How can a protein loop grip a surface where greasy side chains, charged groups and backbone atoms lie side by side? That is the problem posed by this site on thymidylate synthase from an unclassified Mucilaginibacter, approached here with a nanobody. All structures are predicted, and each outcome comes from comparing computed interface scores rather than from measurement.

Target sequence: MPNSTPQVFNPDTIIQRNESRFLASQLGTETVMMDMDSGDYLGINSVASDMWALLEQPIKVETLIKNMVEMYDVSEEVCRAEVDAFLPKMFAQNMLIVKDAA

Starting nanobody: QVQLVESGGGLVQAGGSLRLSCAASRSTFDFDVMGWYRQAPGKQRELVADITSGGSTNYADSVKGRFTIARDNAKNTAYLQMNSLKPEDTAVYYCNAAMGFRFGFSLWGQGTQVTVSS

Co-folded model of the target and the binder:
């Protein structure tokens, strides 16, 4: 099957969690999620759960990175690399809504 | 989206063997750990075995020596060879695949029934 153009996550890209698609429950500091369209379950650890919480409202990728840097006292370079690697995985699992930059 | 699809379950007599497979569909992910959990009625889900991408294995005490886990990284597929099956091995077997260090992410299969009759 042909695929659509790969999603690019620039610093100005605005993203939000795909709330209506998932039933999510906290399990300690982690999150268990059910995709309501497929019935599949997925889990995210405590750090990814903090990111999921930050995505409740629309947010620029740049702002998301800054919030994570402050939350975990990690270098911006390391945090940016890890966020940039993780966002495409979230998108591939239908966890993100992407909005145009303003 | 990536999904985990289990196969190989079924009904088998005690002492028999089954081989479970778990394949990641449309695999764009490199999972660090793949494994199997099982859940019998009225019991908590328990780890059966897991295996890292580097080949390191971990087994529940109840299955050591009887079950063998393996993986094919190129196919993003894990296998559980189940020998000398006992009625207490009866359960739904769930594949789990996990990745990430700081941003941990895991997927679950929908499960495959294994029933071991006496």
């Amino acid at each position: 099957m042909p695929n659509s153009t790969p999603q690019v996550f620039n610093p100005d890209t605005i993203i939000q969690r795909n709330e209506s698609r998932f039933l999510a429950s906290q399990l300690g500091t982690e999150t268990v999620m059910m995709d309501m369209d497929s019935g599949d379950y997925l889990g995210i650890n405590s750090v990814a759960s903090d990111m999921w919480a930050l995505l409740e409202q629309p947010i620029k990728v740049e702002t998301l990175i800054k919030n994570m840097v402050e939350m975990y006292d990690v270098s911006e370079e390391v945090c940016r690399a890890e966020v940039d690697a993780f966002l495409p995985k979230m998108f591939a699992q239908n966890m993100l809504i992407v909005k145009d930059a303003a | 989206q990536v999904q985990l699809v289990e196969s190989g379950g079924g009904l088998v007599q005690a002492g028999g063997s089954l081989r479970l497979s778990c394949a990641a569909s449309r695999s764009t992910f490199d999972f660090d750990v793949m494994g199997w959990y099982r859940q019998a009625p009225g019991k908590q889900r328990e780890l059966v075995a897991d295996i890292t991408s580097g080949g390191s294995t971990n087994y529940a005490d109840s299955v050591k020596g009887r079950f063998t886990i393996a993986r094919d990284n190129a196919k993003n597929t894990a296998y559980l060879q189940m020998n000398s099956l006992k009625p207490e091995d009866t359960a739904v077997y769930y594949c789990n695949a996990a990745m990430g260090f700081r941003f941990g992410f895991s997927l679950w299969g929908q499960g495959t029934q294994v029933t071991v009759s006496s």

Numbering runs sequentially along each chain and follows no antibody scheme. Substitutions are always in the binder, mostly in its CDR3 loop, and target residues are marked as such.

Q: Binder G104 hydrogen-bonds through its backbone to target N45. What does G104M do?

A: Predicted affinity falls sharply, and no reliable pose emerges. This close backbone approach may leave little room for a side chain, or need glycine's flexibility.

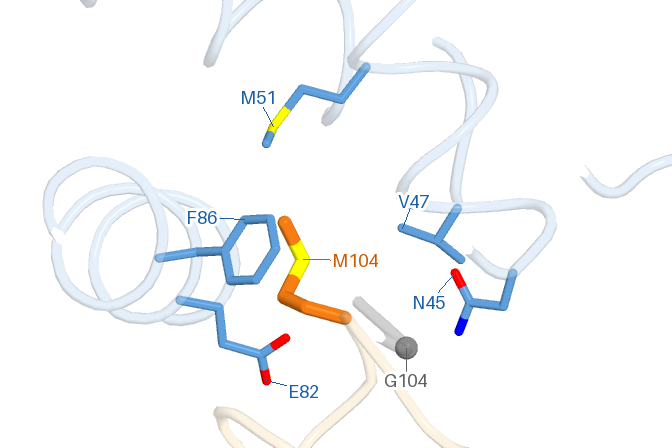
G104M near target N45, V47 and F86, with the old side chain gray, the new one orange and target residues blue. Only one of the repeated predictions is pictured each time, with dashes for its possible hydrogen bonds; a bond that most other predictions lack is treated as absent in the text.

Q: Binder R102 forms a salt bridge with target E82, while F103 fills a largely hydrophobic pocket of target V47, A48, M51, M68, E82, V83 and F86. How does R102S/F103M/G104Q fare?

A: It is far inferior by the score. The salt bridge and the contact with target M68 disappear, although Q104 keeps the backbone bonds. Replacing glycine may again be costly, but the substitutions cannot be separated.

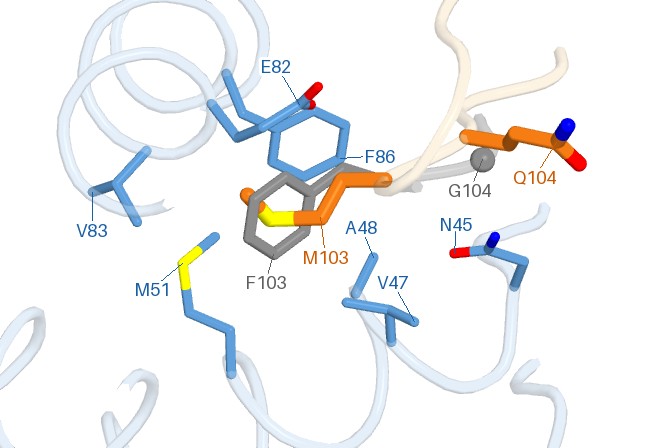
F103M and G104Q beside target N45, M51 and F86.

Q: Binder F105 rests against target L42, F86 and Q93, and S106 pairs backbones with target G43. What about R102Y/F105G/S106T?

A: The score is much worse, with no trustworthy pose. Losing both the salt bridge and the hydrophobic side chain at 105 plausibly leaves the loop poorly anchored.

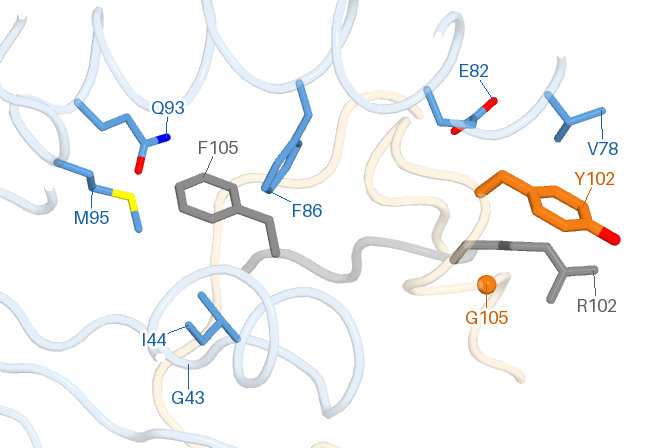
R102Y and F105G with target E82, F86 and Q93.

Q: R102H/F103L changes the residue paired with target E82 and its neighbor in the pocket. What follows?

A: Predicted affinity falls. H102 offers target E82 a hydrogen bond in place of the salt bridge, and L103 does not reach target M68. Either loss could matter.

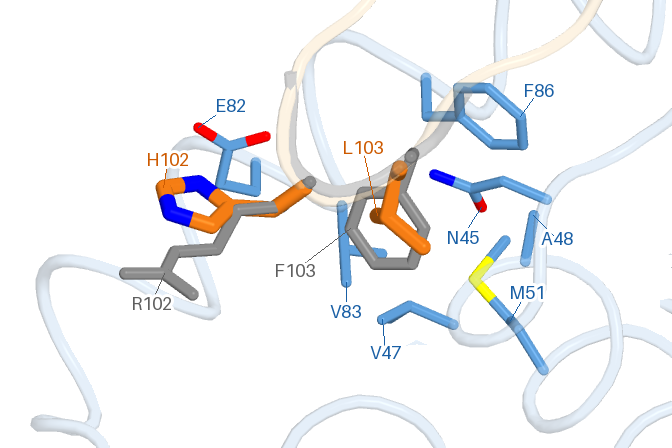
R102H and F103L with target V47, M51 and E82.

Q: F105L replaces the ring lying against target L42, F86 and Q93. What is the effect?

A: This mutant is superior by the score and becomes the current lead. L105 keeps target L42 and F86, while binder L107 takes over contact with target Q93. A smaller, branched hydrophobe probably fits this spot more comfortably.

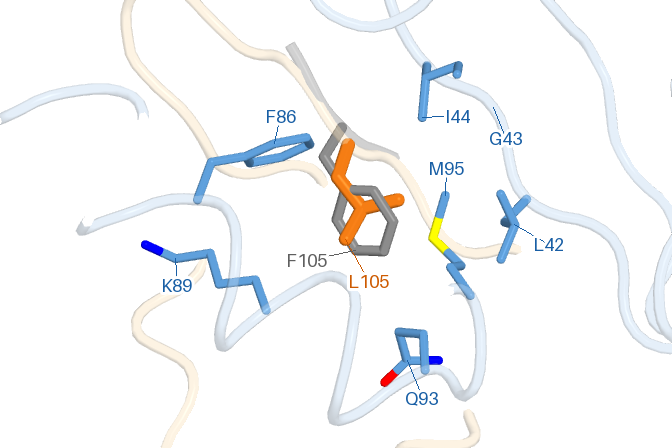
F105L among target L42, F86 and Q93.

Q: Binder M99 leans on target K89. What does M99W change?

A: The score is about level, so the current lead stays. W99 also reaches target Q93, but other contacts shift: binder L105 trades target L42 for I44. Gains and losses may cancel.

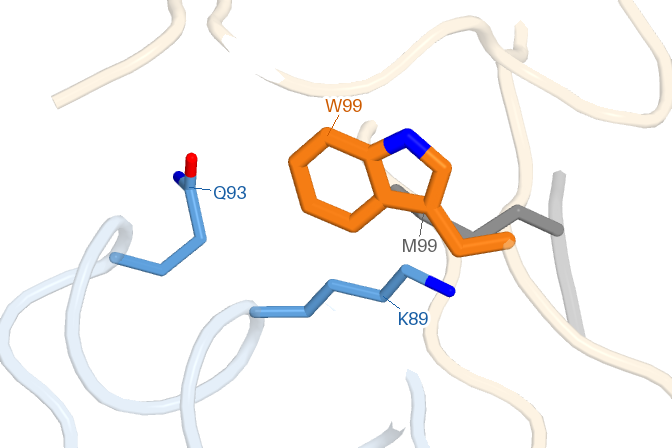
M99W beside target K89 and Q93.

Q: F103 sits in the pocket that extends to target M68. How does F103I compare?

A: It is inferior by the score. Isoleucine touches the same residues except target M68. Shorter reach or branching close to the backbone may make it a poorer fit here.

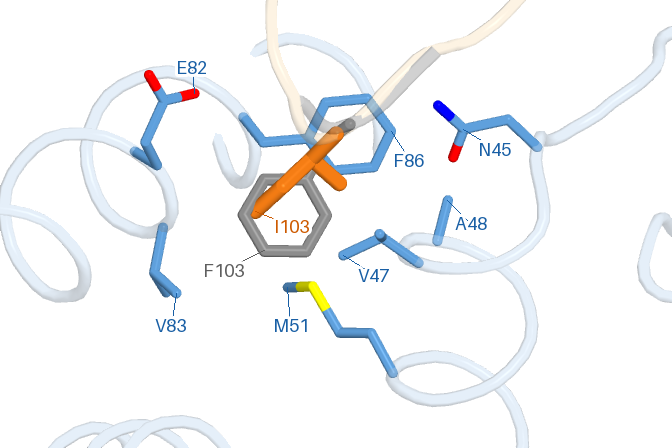
F103I among target V47, M51, V83 and F86.

Q: M99 touches target K89, and L105 touches target L42 and F86. What happens with M99I/L105V?

A: Predicted affinity drops steeply, and the pose becomes uncertain. Valine may be too short for the hydrophobic patch, though I99 could also be responsible.

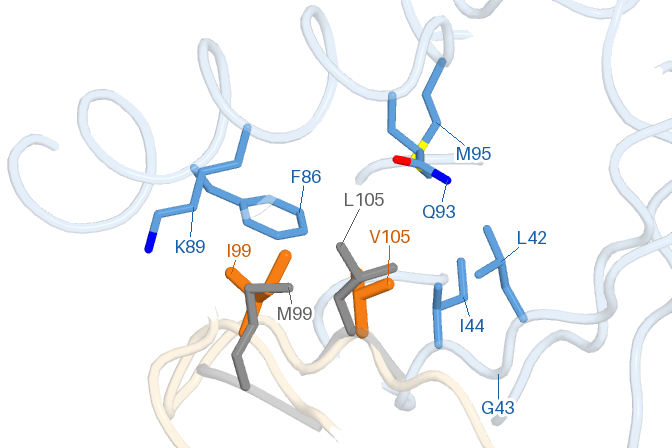
M99I and L105V near target L42, F86 and K89.

Q: M99W/S106N alters the residue on target K89 and the one bonded to target G43. Where does it rank?

A: Predicted affinity rises, and both substitutions enter the current lead. W99 spans target K89 and Q93. N106 keeps the backbone pairing, nestles against target G43 and adds a hydrogen bond to its backbone. Since M99W alone changed little, the gain likely comes from asparagine, by itself or together with tryptophan.

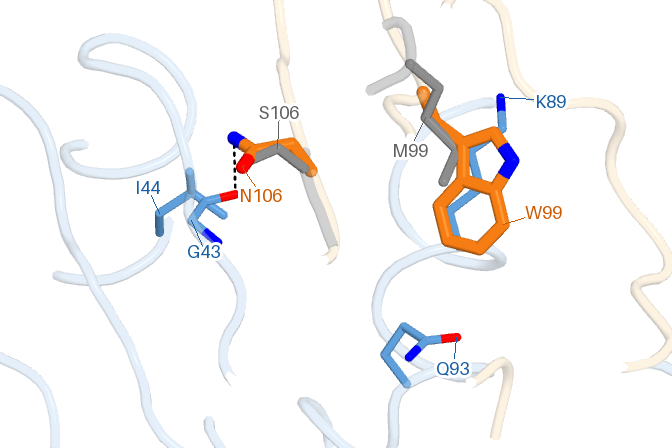
M99W and S106N with target G43, K89 and Q93.

Q: Binder R26, in CDR1, makes no lasting contact. R102 touches target V47 and bridges to E82, and F103 occupies the pocket. What does R26M/R102F/F103L bring?

A: It is superior by the score, and all three substitutions are carried forward. F102 lies against target V47, Y72 and E82, L103 holds the pocket without target M68, and M26 still has no steady partner. Aromatic packing may compensate for the salt bridge, but no substitution can be credited alone.

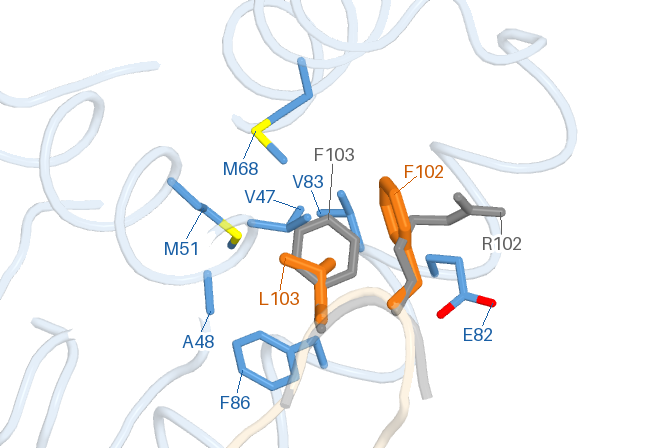
R102F and F103L with target V47, M68 and E82.

Q: W99 covers target K89 and Q93, L103 lines the pocket, and N106 bonds to target G43. How about W99F/L103F/N106S?

A: Predicted affinity falls. F103 regains target M68, but F99 trades target Q93 for F86, and S106 lacks the extra hydrogen bond. Those losses may outweigh the deeper reach into the pocket.

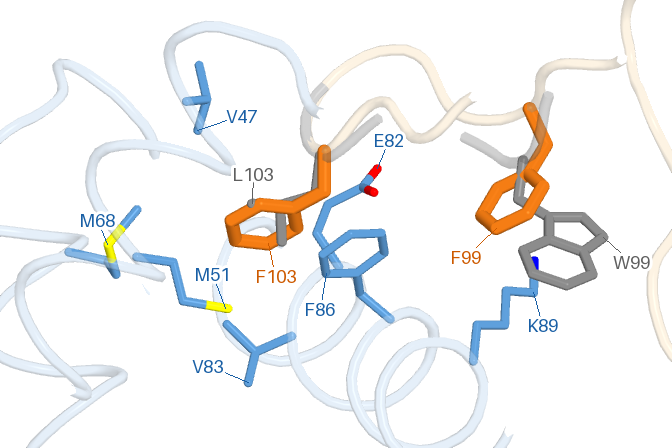
W99F and L103F with target M68, F86 and K89.

Q: W99N/G104N puts amides at the positions facing target K89 and N45. What results?

A: The mutant is far inferior by the score. N99 hydrogen-bonds to target K89 but loses Q93, while N104 preserves the bonds to target N45. As with the other replacements of glycine, strain is a plausible cause, though losing tryptophan may contribute.

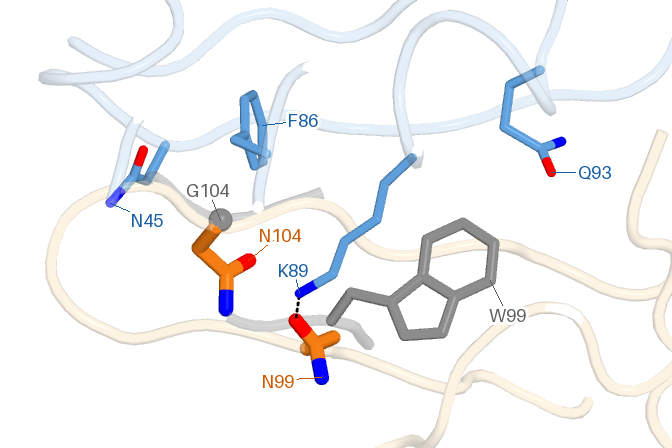
W99N and G104N near target N45, K89 and Q93.

Q: L105 now contacts target L42, I44, F86, K89 and M95. What does L105F do in this setting?

A: Predicted affinity falls a long way. The ring gains target Q93 but loses I44 and K89, and binder W99 loses target Q93. Phenylalanine seems to crowd its neighbors, in line with the earlier preference for leucine.

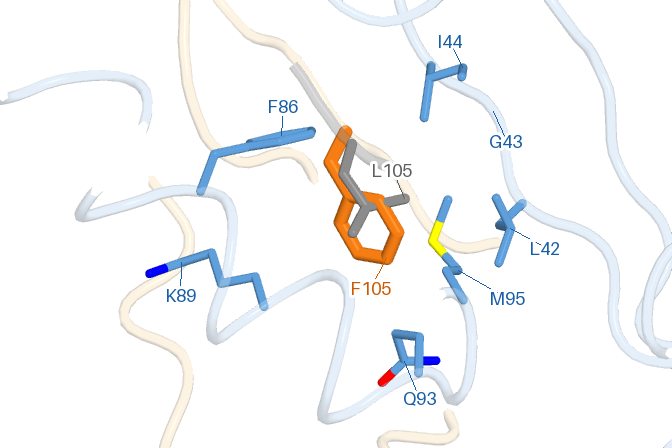
L105F among target I44, F86, Q93 and M95.

Q: L105 occupies that hydrophobic patch, and L107 touches target L42 and Q93. What comes of L105R/L107M?

A: It scores far below the current lead and has no dependable pose. Burying arginine's charge among hydrophobic residues is a likely penalty, although the role of M107 is unresolved.

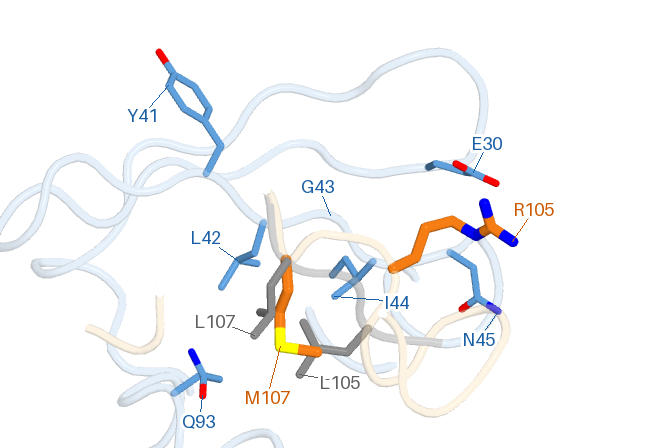
L105R and L107M, laid onto the current lead's pose, near target L42, I44 and Q93.

Q: L103 and L105 flank target F86, and N106 bonds to target G43. How does L103R/L105Y/N106S do?

A: Predicted affinity plunges, and no convincing pose is found. A charge in the pocket and a bulky polar ring at 105 could each disturb the fit.

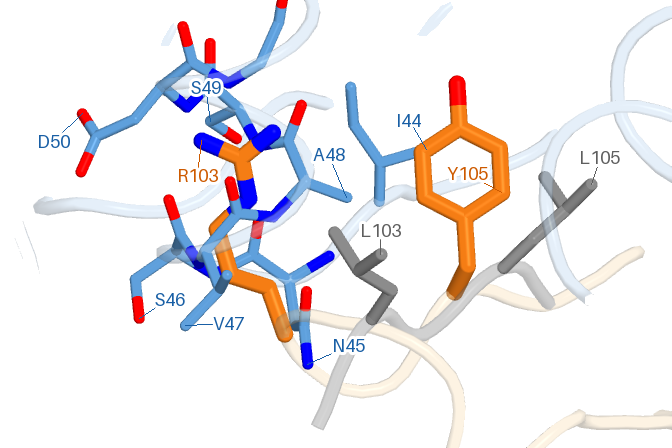
L103R and L105Y, laid onto the current lead's pose, near target I44, V47 and M51.

Q: W99K/L105F changes the residue over target K89 and Q93 and the leucine in the patch. What is the outcome?

A: By the score it is greatly inferior. K99 only grazes target K89, perhaps because like charges repel, and binder Q1 and Q3 lose hydrogen bonds. F105 keeps leucine's contacts and adds target M90, so more contact need not mean a better fit.

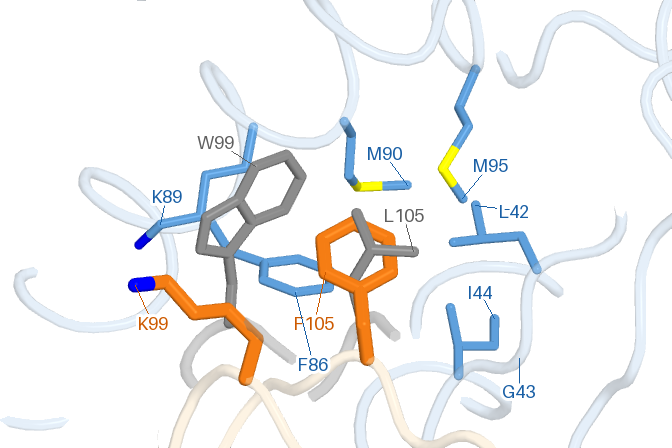
W99K and L105F with target F86, K89 and M90.

Q: Binder F101 bonds through its backbone to target N45, F102 touches target V47, Y72 and E82, and L105 fills the patch. What about F101Y/F102N/L105V?

A: Predicted affinity falls heavily. Y101 merely brushes the target, N102 hydrogen-bonds to target E82 but loses V47 and Y72, and V105 misses target K89 and M95. Thinner hydrophobic packing is a reasonable explanation.

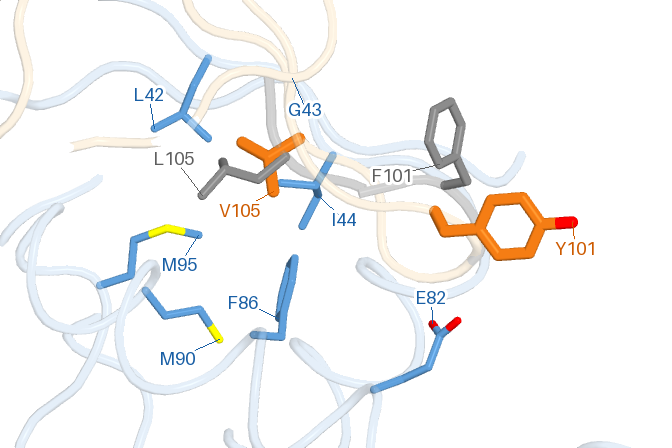
F101Y and L105V with target L42, E82, F86 and M95.

The best design overall carries R26M/M99W/R102F/F103L/F105L/S106N. It is far superior to the start by the score, and its interface is predicted with confidence.

Final nanobody: QVQLVESGGGLVQAGGSLRLSCAASMSTFDFDVMGWYRQAPGKQRELVADITSGGSTNYADSVKGRFTIARDNAKNTAYLQMNSLKPEDTAVYYCNAAWGFFLGLNLWGQGTQVTVSS

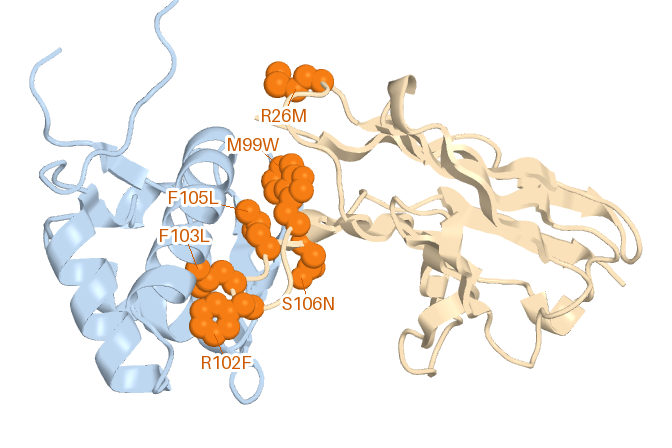
The final complex, with the target pale blue, the binder pale orange and side chains that differ from the start as orange spheres.

The predictions favor a CDR3 that combines backbone pairing with well-sized hydrophobes. Binder residues 104, 106 and 108 bond to the backbone of target N45, G43 and Y41, respectively, while framework glutamines bond to target D40. Glycine is favored at 104, and asparagine at 106 when accompanied by tryptophan at 99, over target K89 and Q93.

Binder position 105 is best served by leucine, against target L42, I44 and F86. Position 103 calls for a hydrophobe in the pocket around target M51 and V83: phenylalanine beats isoleucine, and leucine works alongside phenylalanine at 102, which reaches target Y72 and makes do without a salt bridge.

The predictions argue against any side chain at 104 and against aromatic rings at 105. Mutants with valine or glycine at 105, or a positive charge at 99, 103 or 105, also score poorly, though each carries other substitutions too.